Designing a minibinder against an S24 family peptidase

The starting design is a 67-residue minibinder modelled against an S24 family peptidase from the Enterobacter cloacae complex, possibly a single domain of that protein.

Target: MNDKLKIVYRPLKELSLDKLFITRPSATYFMKAANTYWRAGITQGALLIVDCSATPCDGSVVVCKLAGEFNIRRFRTHPYKHLESLGGDGRRDRINTDDDDGIFGVILHAVNDMRTMEFDDNPVM

Starting design: SPNSEVILSRAVTQDIRLIVKLIEEGNKEKAEKVLARLKEHAKEEDADTGPMRLIMRLLKREIDKIQ

This is the structural model for those sequences.
Amino acid sequence: MNDKLKIVYRPLKELSLDKLFITRPSATYFMKAANTYWRAGITQGALLIVDCSATPCDGSVVVCKLAGEFNIRRFRTHPYKHLESLGGDGRRDRINTDDDDGIFGVILHAVNDMRTMEFDDNPVM
Amino acid sequence: SPNSEVILSRAVTQDIRLIVKLIEEGNKEKAEKVLARLKEHAKEEDADTGPMRLIMRLLKREIDKIQ
Repeated sequence: MNDKLKIVYRPLKELSLDKLFITRPSATYFMKAANTYWRAGITQGALLIVDCSATPCDGSVVVCKLAGEFNIRRFRTHPYKHLESLGGDGRRDRINTDDDDGIFGVILHAVNDMRTMEFDDNPVM
Repeated sequence: SPNSEVILSRAVTQDIRLIVKLIEEGNKEKAEKVLARLKEHAKEEDADTGPMRLIMRLLKREIDKIQ
């Protein structure tokens, strides 16, 4: 009857580079999210680990170049190949694979900084 | 850039790639020097965030394993 919840704490030494970005180091880019993208679970300032040698599949979150700027989109294959907005407005940008504004790389991992929204605790003077 | 949704940390990327290569080669001394440079580049590129510091700590741990 007296059940005890046992919380096991795992130290950082069990976390490794292999789990973070190892597939192709020479094709891996480190980028920062400029804004919060709730539909992908990415907060502003998150570290993005991007593999430019990966092939996107339906549902991949990708970095792409649109009009010379790096943008974040969800890759979709139906009803046609397109880049879906993460802003919730349903915007779709069709893709031409020969375009310079094509997909730059697949986001393999996003590491959110959960402390970016913390406020100064200083008391009012 | 005001229209970018994602910001490339170019020098940070180059340093991390070099550190990984130096770790694979077992070159502890050079890996430590490039790690120090990475810390400075992260500040310069406005990339010295909590997640980036975690990456730097993991790199340091791997470097410290080199005999």

Binder residues 5 to 9 run alongside target strands, making backbone hydrogen bonds to the target's Phe30, Lys32, Ala34 and Phe70. The binder's first helix lies over target Pro25 to Phe30, and its third covers a greasy patch that includes target Leu17 and Leu47. All structures and outcomes here are computed, and no experiment supports them. Each mutant is built on and compared with the reference, the best design so far.

1. Q: What happens when the binder takes Ile7Leu and Asp46Glu? A: The mutant comes out far behind in the prediction, with no reliable placement on the target. Binder Ile7 pairs its backbone with target Lys32 and touches target Ala34, while binder Asp46 forms a salt bridge to the same lysine. Both substitutions preserve chemistry, so shape or reach may matter.

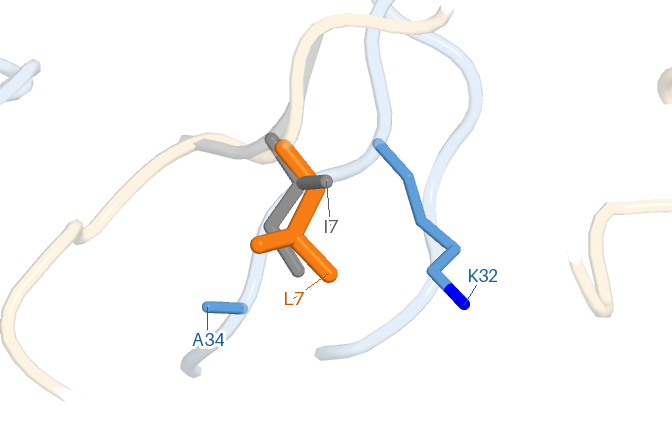
Ile7Leu beside target Lys32 and Ala34, with the old side chain gray, the new one orange and target residues blue. Here and below, any dashes link polar atoms that lie close in one sampled model; the text goes by what most predictions agree on, which may be fewer bonds.

2. Q: How do Leu8Arg and Asp46Leu fare? A: They fall far behind in the prediction. Binder Arg8 still touches target Met31 and Phe70 but loses Tyr29, and binder Leu46 keeps a backbone hydrogen bond to target Lys32 without the salt bridge. Adding charge to a greasy patch and removing it beside a lysine could both be costly.

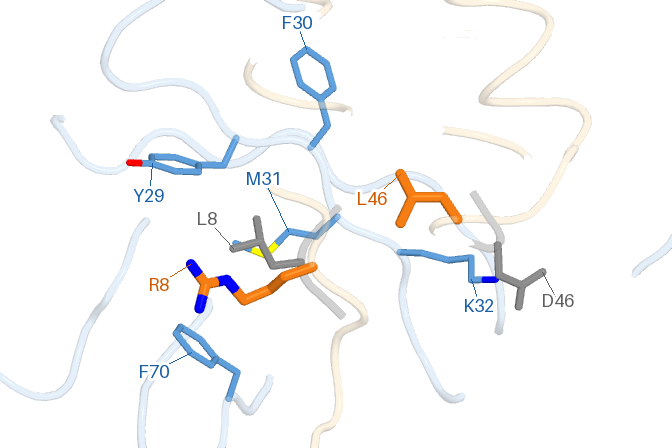
Leu8Arg and Asp46Leu with target Tyr29 to Lys32 and Phe70.

3. Q: What about Glu5Ile with Leu54Met? A: The prediction puts this pair far behind and finds no convincing pose. Binder Glu5 makes a salt bridge to target Arg73 and a hydrogen bond to the backbone of target Ile72, neither of which an isoleucine side chain can supply. Binder Leu54 only grazes target Leu12, making position 5 the likelier cause.

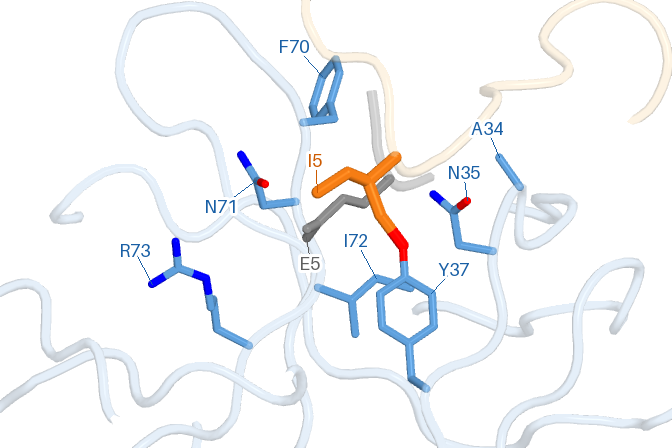
Glu5Ile with target Tyr37, Ile72 and Arg73.

4. Q: Where do Arg17Ser and Arg57Lys leave the design? A: Far behind in the prediction, and without a dependable pose. Binder Arg17 lies against target Ser26 and Tyr29 and hydrogen-bonds to the backbone of Thr28, a reach that serine probably cannot match. Binder Arg57 has no consistent contact to lose.

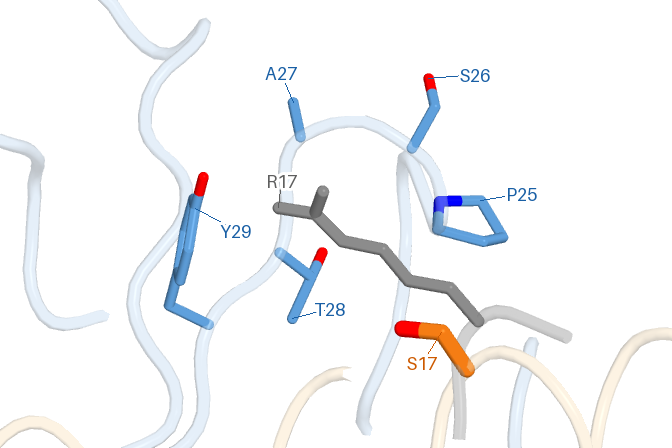
Arg17Ser beside target Pro25 to Tyr29.

5. Q: What follows from Asp46Glu, Leu58Phe and Arg61Asp? A: This mutant comes out far behind in the prediction, its placement uncertain. In the reference, binder Asp46 pairs with target Lys32, binder Leu58 nestles among target Leu15, Leu17 and Leu20, and binder Arg61 bonds to the target backbone at Lys13 and Leu15. Aspartate cannot donate those hydrogen bonds, though any of the three substitutions could be responsible.

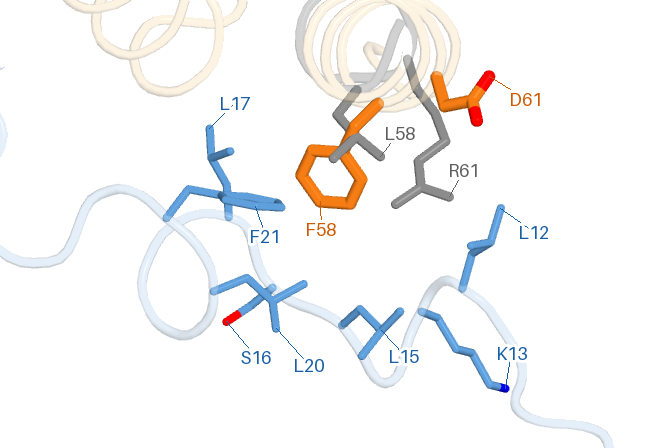
Leu58Phe and Arg61Asp with target Lys13, Leu15, Leu17 and Leu20.

6. Q: How does the binder respond to Ser4Leu, Val6Thr and Arg61Tyr? A: It drops far behind in the prediction, with no credible pose. Leucine removes the hydroxyl of binder Ser4, which hydrogen-bonds to target Glu69. Threonine adds one where binder Val6 meets the nonpolar target Met31, Leu48 and Ile72. Binder Arg61 is gone too, so the causes cannot be separated.

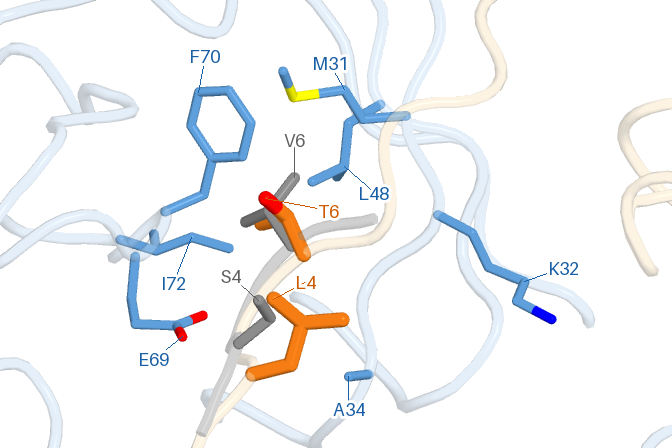
Val6Thr and Ser4Leu with target Met31, Leu48, Glu69 and Ile72.

7. Q: What do Leu8Tyr and Thr49Lys do? A: In the prediction they come out far behind. Binder Tyr8 keeps target Tyr29 and Met31 but loses Phe70, while position 49 goes from glancing contacts to no steady ones. As in mutant 2, binder Ser4, Glu5 and Val6 each lose a contact, suggesting that a larger residue at 8 shifts the strand.

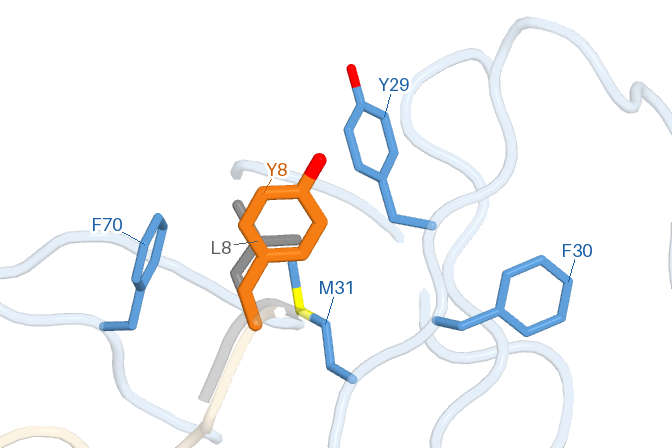
Leu8Tyr with target Tyr29, Met31 and Phe70.

8. Q: And Leu8Phe, Thr13Val and Pro51Ala together? A: The result is far behind in the prediction, with no trustworthy pose. Phenylalanine adds bulk at binder position 8, and valine lacks the hydroxyl with which binder Thr13 bonds to the backbone of target Phe30. Alanine trims binder Pro51, which rests on target Leu47, Val111 and Asp113. Each may contribute.

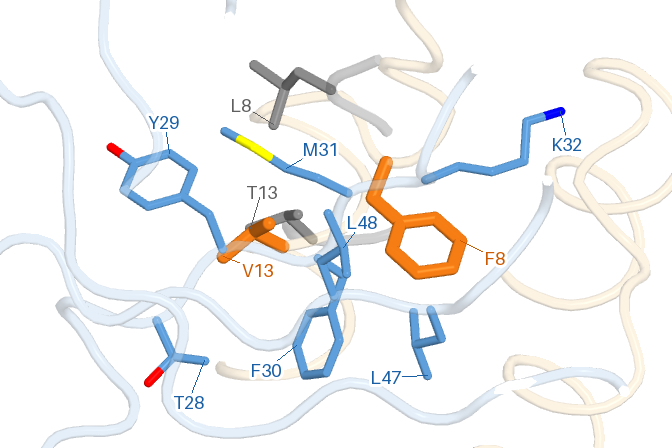
Leu8Phe and Thr13Val, overlaid on the reference pose, with target Tyr29, Phe30 and Met31.

9. Q: What is the effect of Arg17Ala with Leu58Gly? A: The mutant lands far behind in the prediction and cannot be placed with confidence. Binder Arg17 reaches the target's Ser26, Thr28 and Tyr29, and binder Leu58 covers three target leucines. Truncating both probably strips two helices of their hold, and glycine also tends to loosen a helix.

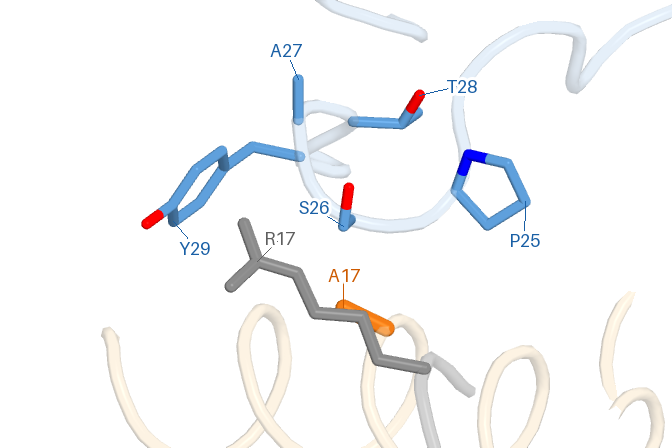
Arg17Ala beside target Pro25 to Tyr29.

10. Q: How do Val6Ala and Gly50Pro fare? A: They come out ahead in the prediction, and both are carried into the new reference. Binder Ala6 keeps target Met31 and Ile72, trades Leu48 for Val63, and loses its backbone pairing with Phe70, which binder Leu8 also stops touching. Binder Pro50 rests against target Asp113, where glycine made a backbone hydrogen bond. Alanine may seat the strand more comfortably and proline may stiffen the start of the third helix, but neither is tested alone.

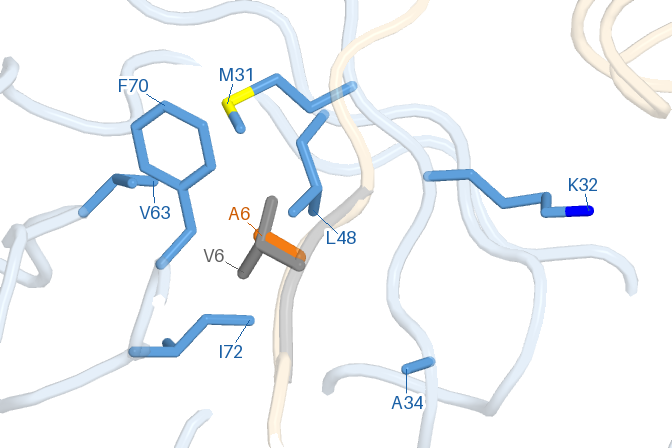
Val6Ala with target Met31, Leu48, Val63, Phe70 and Ile72.

11. Q: What happens with Ala6Met, Asp46Leu and Glu62Ala? A: The prediction leaves them far behind, without a reliable pose. Methionine may crowd the space that binder Ala6 occupies among target Met31, Val63 and Ile72. The other substitutions remove binder Asp46's salt bridge to target Lys32 and shorten binder Glu62, which touches target Leu17.

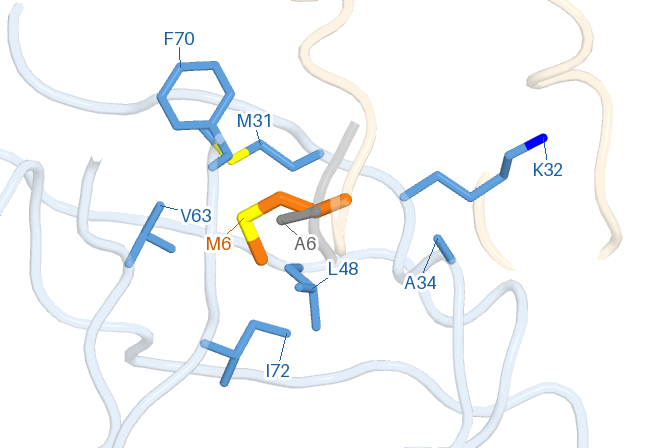
Ala6Met with target Met31, Val63 and Ile72.

12. Q: What about Ala6Arg and Arg17Lys? A: This pair comes out far behind in the prediction, and its pose is unresolved. Arginine brings bulk and charge to the greasy site of binder Ala6. Binder Arg17 now hydrogen-bonds to the target backbone at Pro25, Ser26 and Thr28, a spread that lysine's single amino group would struggle to cover.

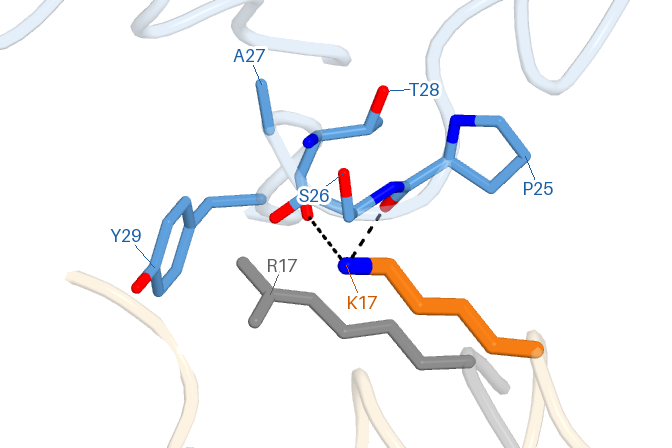
Arg17Lys beside target Pro25 to Tyr29.

13. Q: Where do Asn3Tyr and Glu5Leu place the design? A: Far behind the reference in the prediction. Binder Tyr3 only brushes target Glu69, which asparagine lay against. Binder Leu5 keeps its backbone bonds but loses the salt bridge to target Arg73 and the hydrogen bonds to Asn71 and Ile72. Backbone pairing alone seems insufficient here.

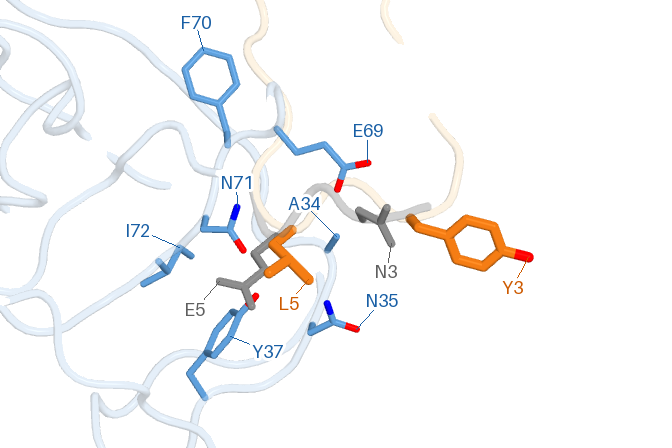
Glu5Leu and Asn3Tyr with target Tyr37, Glu69, Asn71 and Ile72.

14. Q: What do Ser9Tyr, Lys30Gly and Lys60Gln do? A: The mutant comes out ahead in the prediction and becomes the reference, with all three retained. Binder Tyr9 keeps serine's backbone pairing with target Phe30 and spreads its ring over target Phe30, Met31, Lys32 and Leu47. Binder Asp46 loses its backbone bond to that lysine but keeps the salt bridge. Binder positions 30 and 60 make no steady contact before or after, so the added packing is the likeliest explanation, though it is not isolated.

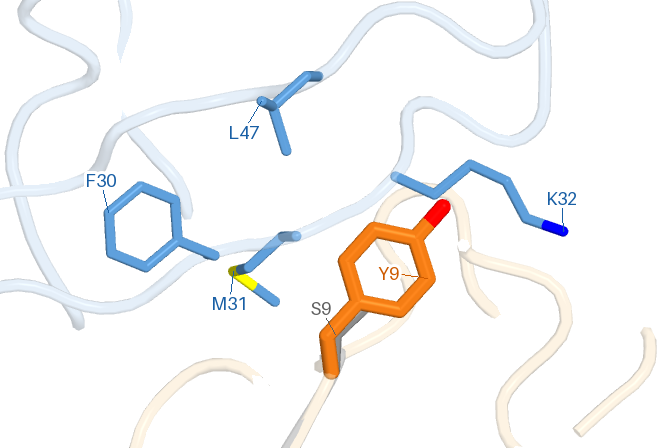
Ser9Tyr with target Phe30, Met31, Lys32 and Leu47.

15. Q: How does the binder respond to Ala6Leu, Leu58Trp and Glu62Thr? A: It comes out plainly behind in the prediction. Binder Leu6 touches the same target residues as alanine, and binder Trp58 meets target Leu17 and Phe21 just as leucine does. Binder Thr62 loses glutamate's contact with target Ser16. The larger side chains find no new partners, but the contacts do not fully explain the setback.

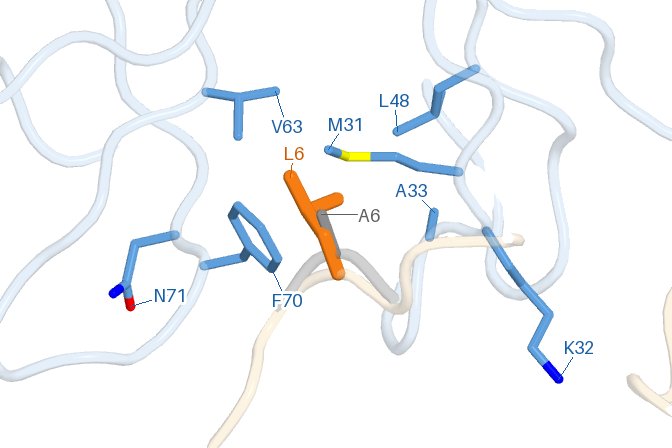
Ala6Leu with target Met31, Leu48 and Val63.

16. Q: What follows from Glu5Arg, Ala6His and Leu58Phe? A: They finish far behind in the prediction, with no convincing placement. Binder Arg5 would face target Arg73 with a like charge, replacing a salt bridge. Histidine brings a polar ring to the nonpolar site of binder Ala6, and phenylalanine enlarges binder Leu58 beside target Leu17 and Phe21. Their separate effects are unknown.

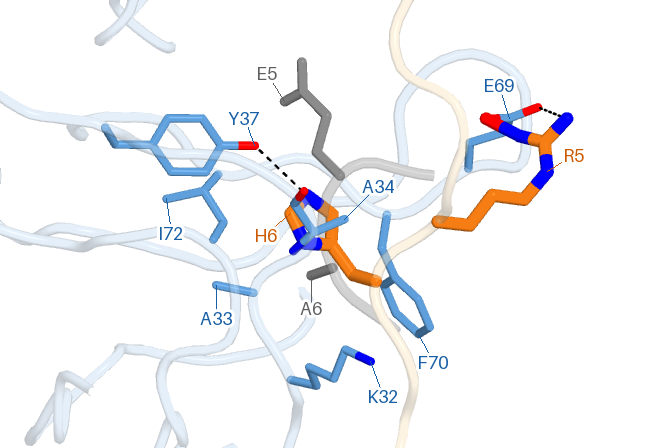
Ala6His and Glu5Arg with target Ala34, Tyr37, Phe70 and Ile72.

17. Q: And Glu5Leu with Leu58Phe? A: The prediction ranks this mutant far behind. Binder Leu5 again holds its backbone bonds while giving up the polar contacts with target Asn71, Ile72 and Arg73. Binder Phe58 keeps target Leu17 but loses Phe21, and binder Ala6 loses target Met31. The echo of mutant 13 points toward position 5.

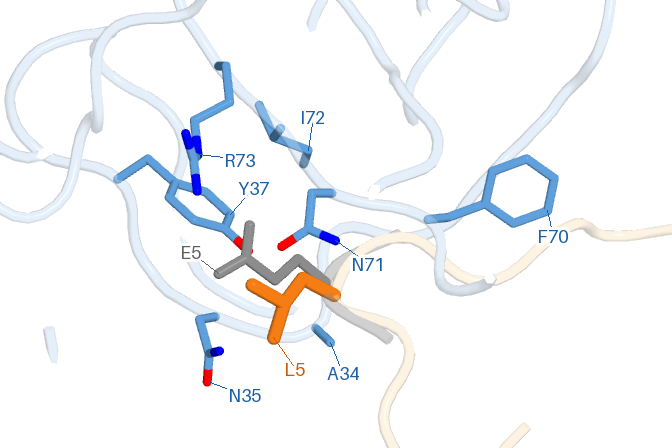
Glu5Leu with target Tyr37, Asn71, Ile72 and Arg73.

18. Q: How do Glu5Asp, Leu8Asn and Leu59Phe fare? A: They come out plainly behind in the prediction. Binder Asp5 hydrogen-bonds to target Tyr37, Asn71 and Ile72 but makes no salt bridge to Arg73, presumably being too short. Binder Asn8 only skims target Tyr29 and Met31, where leucine packed, and binder Phe59 leaves target Leu17 and just grazes Ile22. All three losses may count.

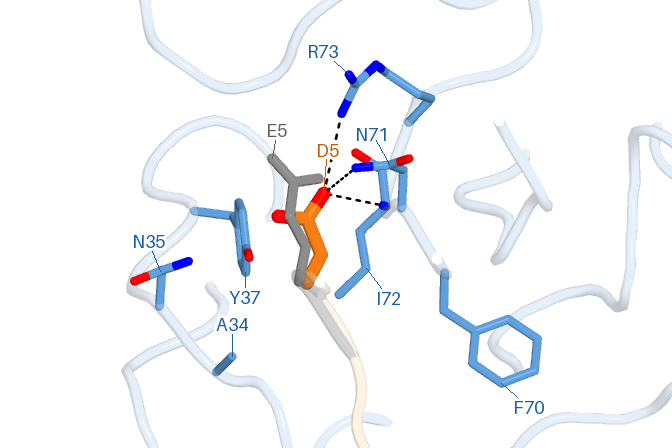
Glu5Asp with target Tyr37, Asn71, Ile72 and Arg73.

The best design overall is mutant 14, which carries Val6Ala, Ser9Tyr, Lys30Gly, Gly50Pro and Lys60Gln. It comes out ahead of the start, with a confidently predicted interface.

Final design: SPNSEAILYRAVTQDIRLIVKLIEEGNKEGAEKVLARLKEHAKEEDADTPPMRLIMRLLQREIDKIQ

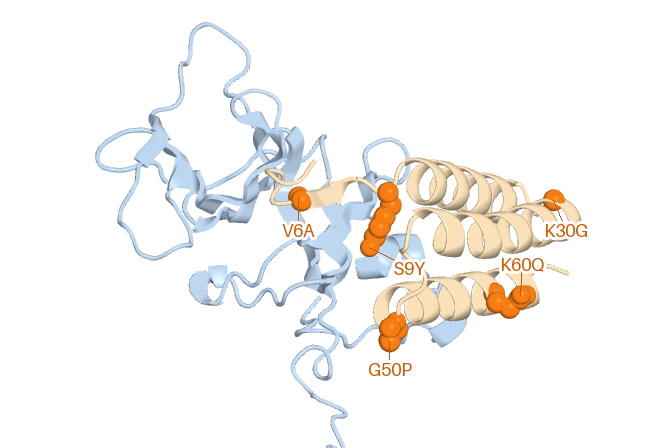
The final complex, with the target pale blue, the binder pale orange and side chains that differ from the start as orange spheres.

Every mutant combines substitutions, so the preferences at single positions are inferences. The predictions favor a binder strand paired with the target's backbone around Phe30 to Ala34. Along it, they favor glutamate at binder position 5 to reach target Arg73, a small nonpolar residue at 6, leucine at 8 against target Tyr29 and Met31, and tyrosine at 9 over target Phe30 and Leu47.

Beyond the strand, they favor binder Arg17 bonding to the target backbone around Ser26, and binder Asp46 paired with target Lys32. In the third helix, they favor prolines at 50 and 51 near target Asp113, and leucines at 58 and 59 against target Leu17. The choices to avoid are greasy or positive side chains at binder position 5, large or polar ones at 6, aromatic ones at 58, and the replacements tried at 8, 17 and 46, even those that preserve charge.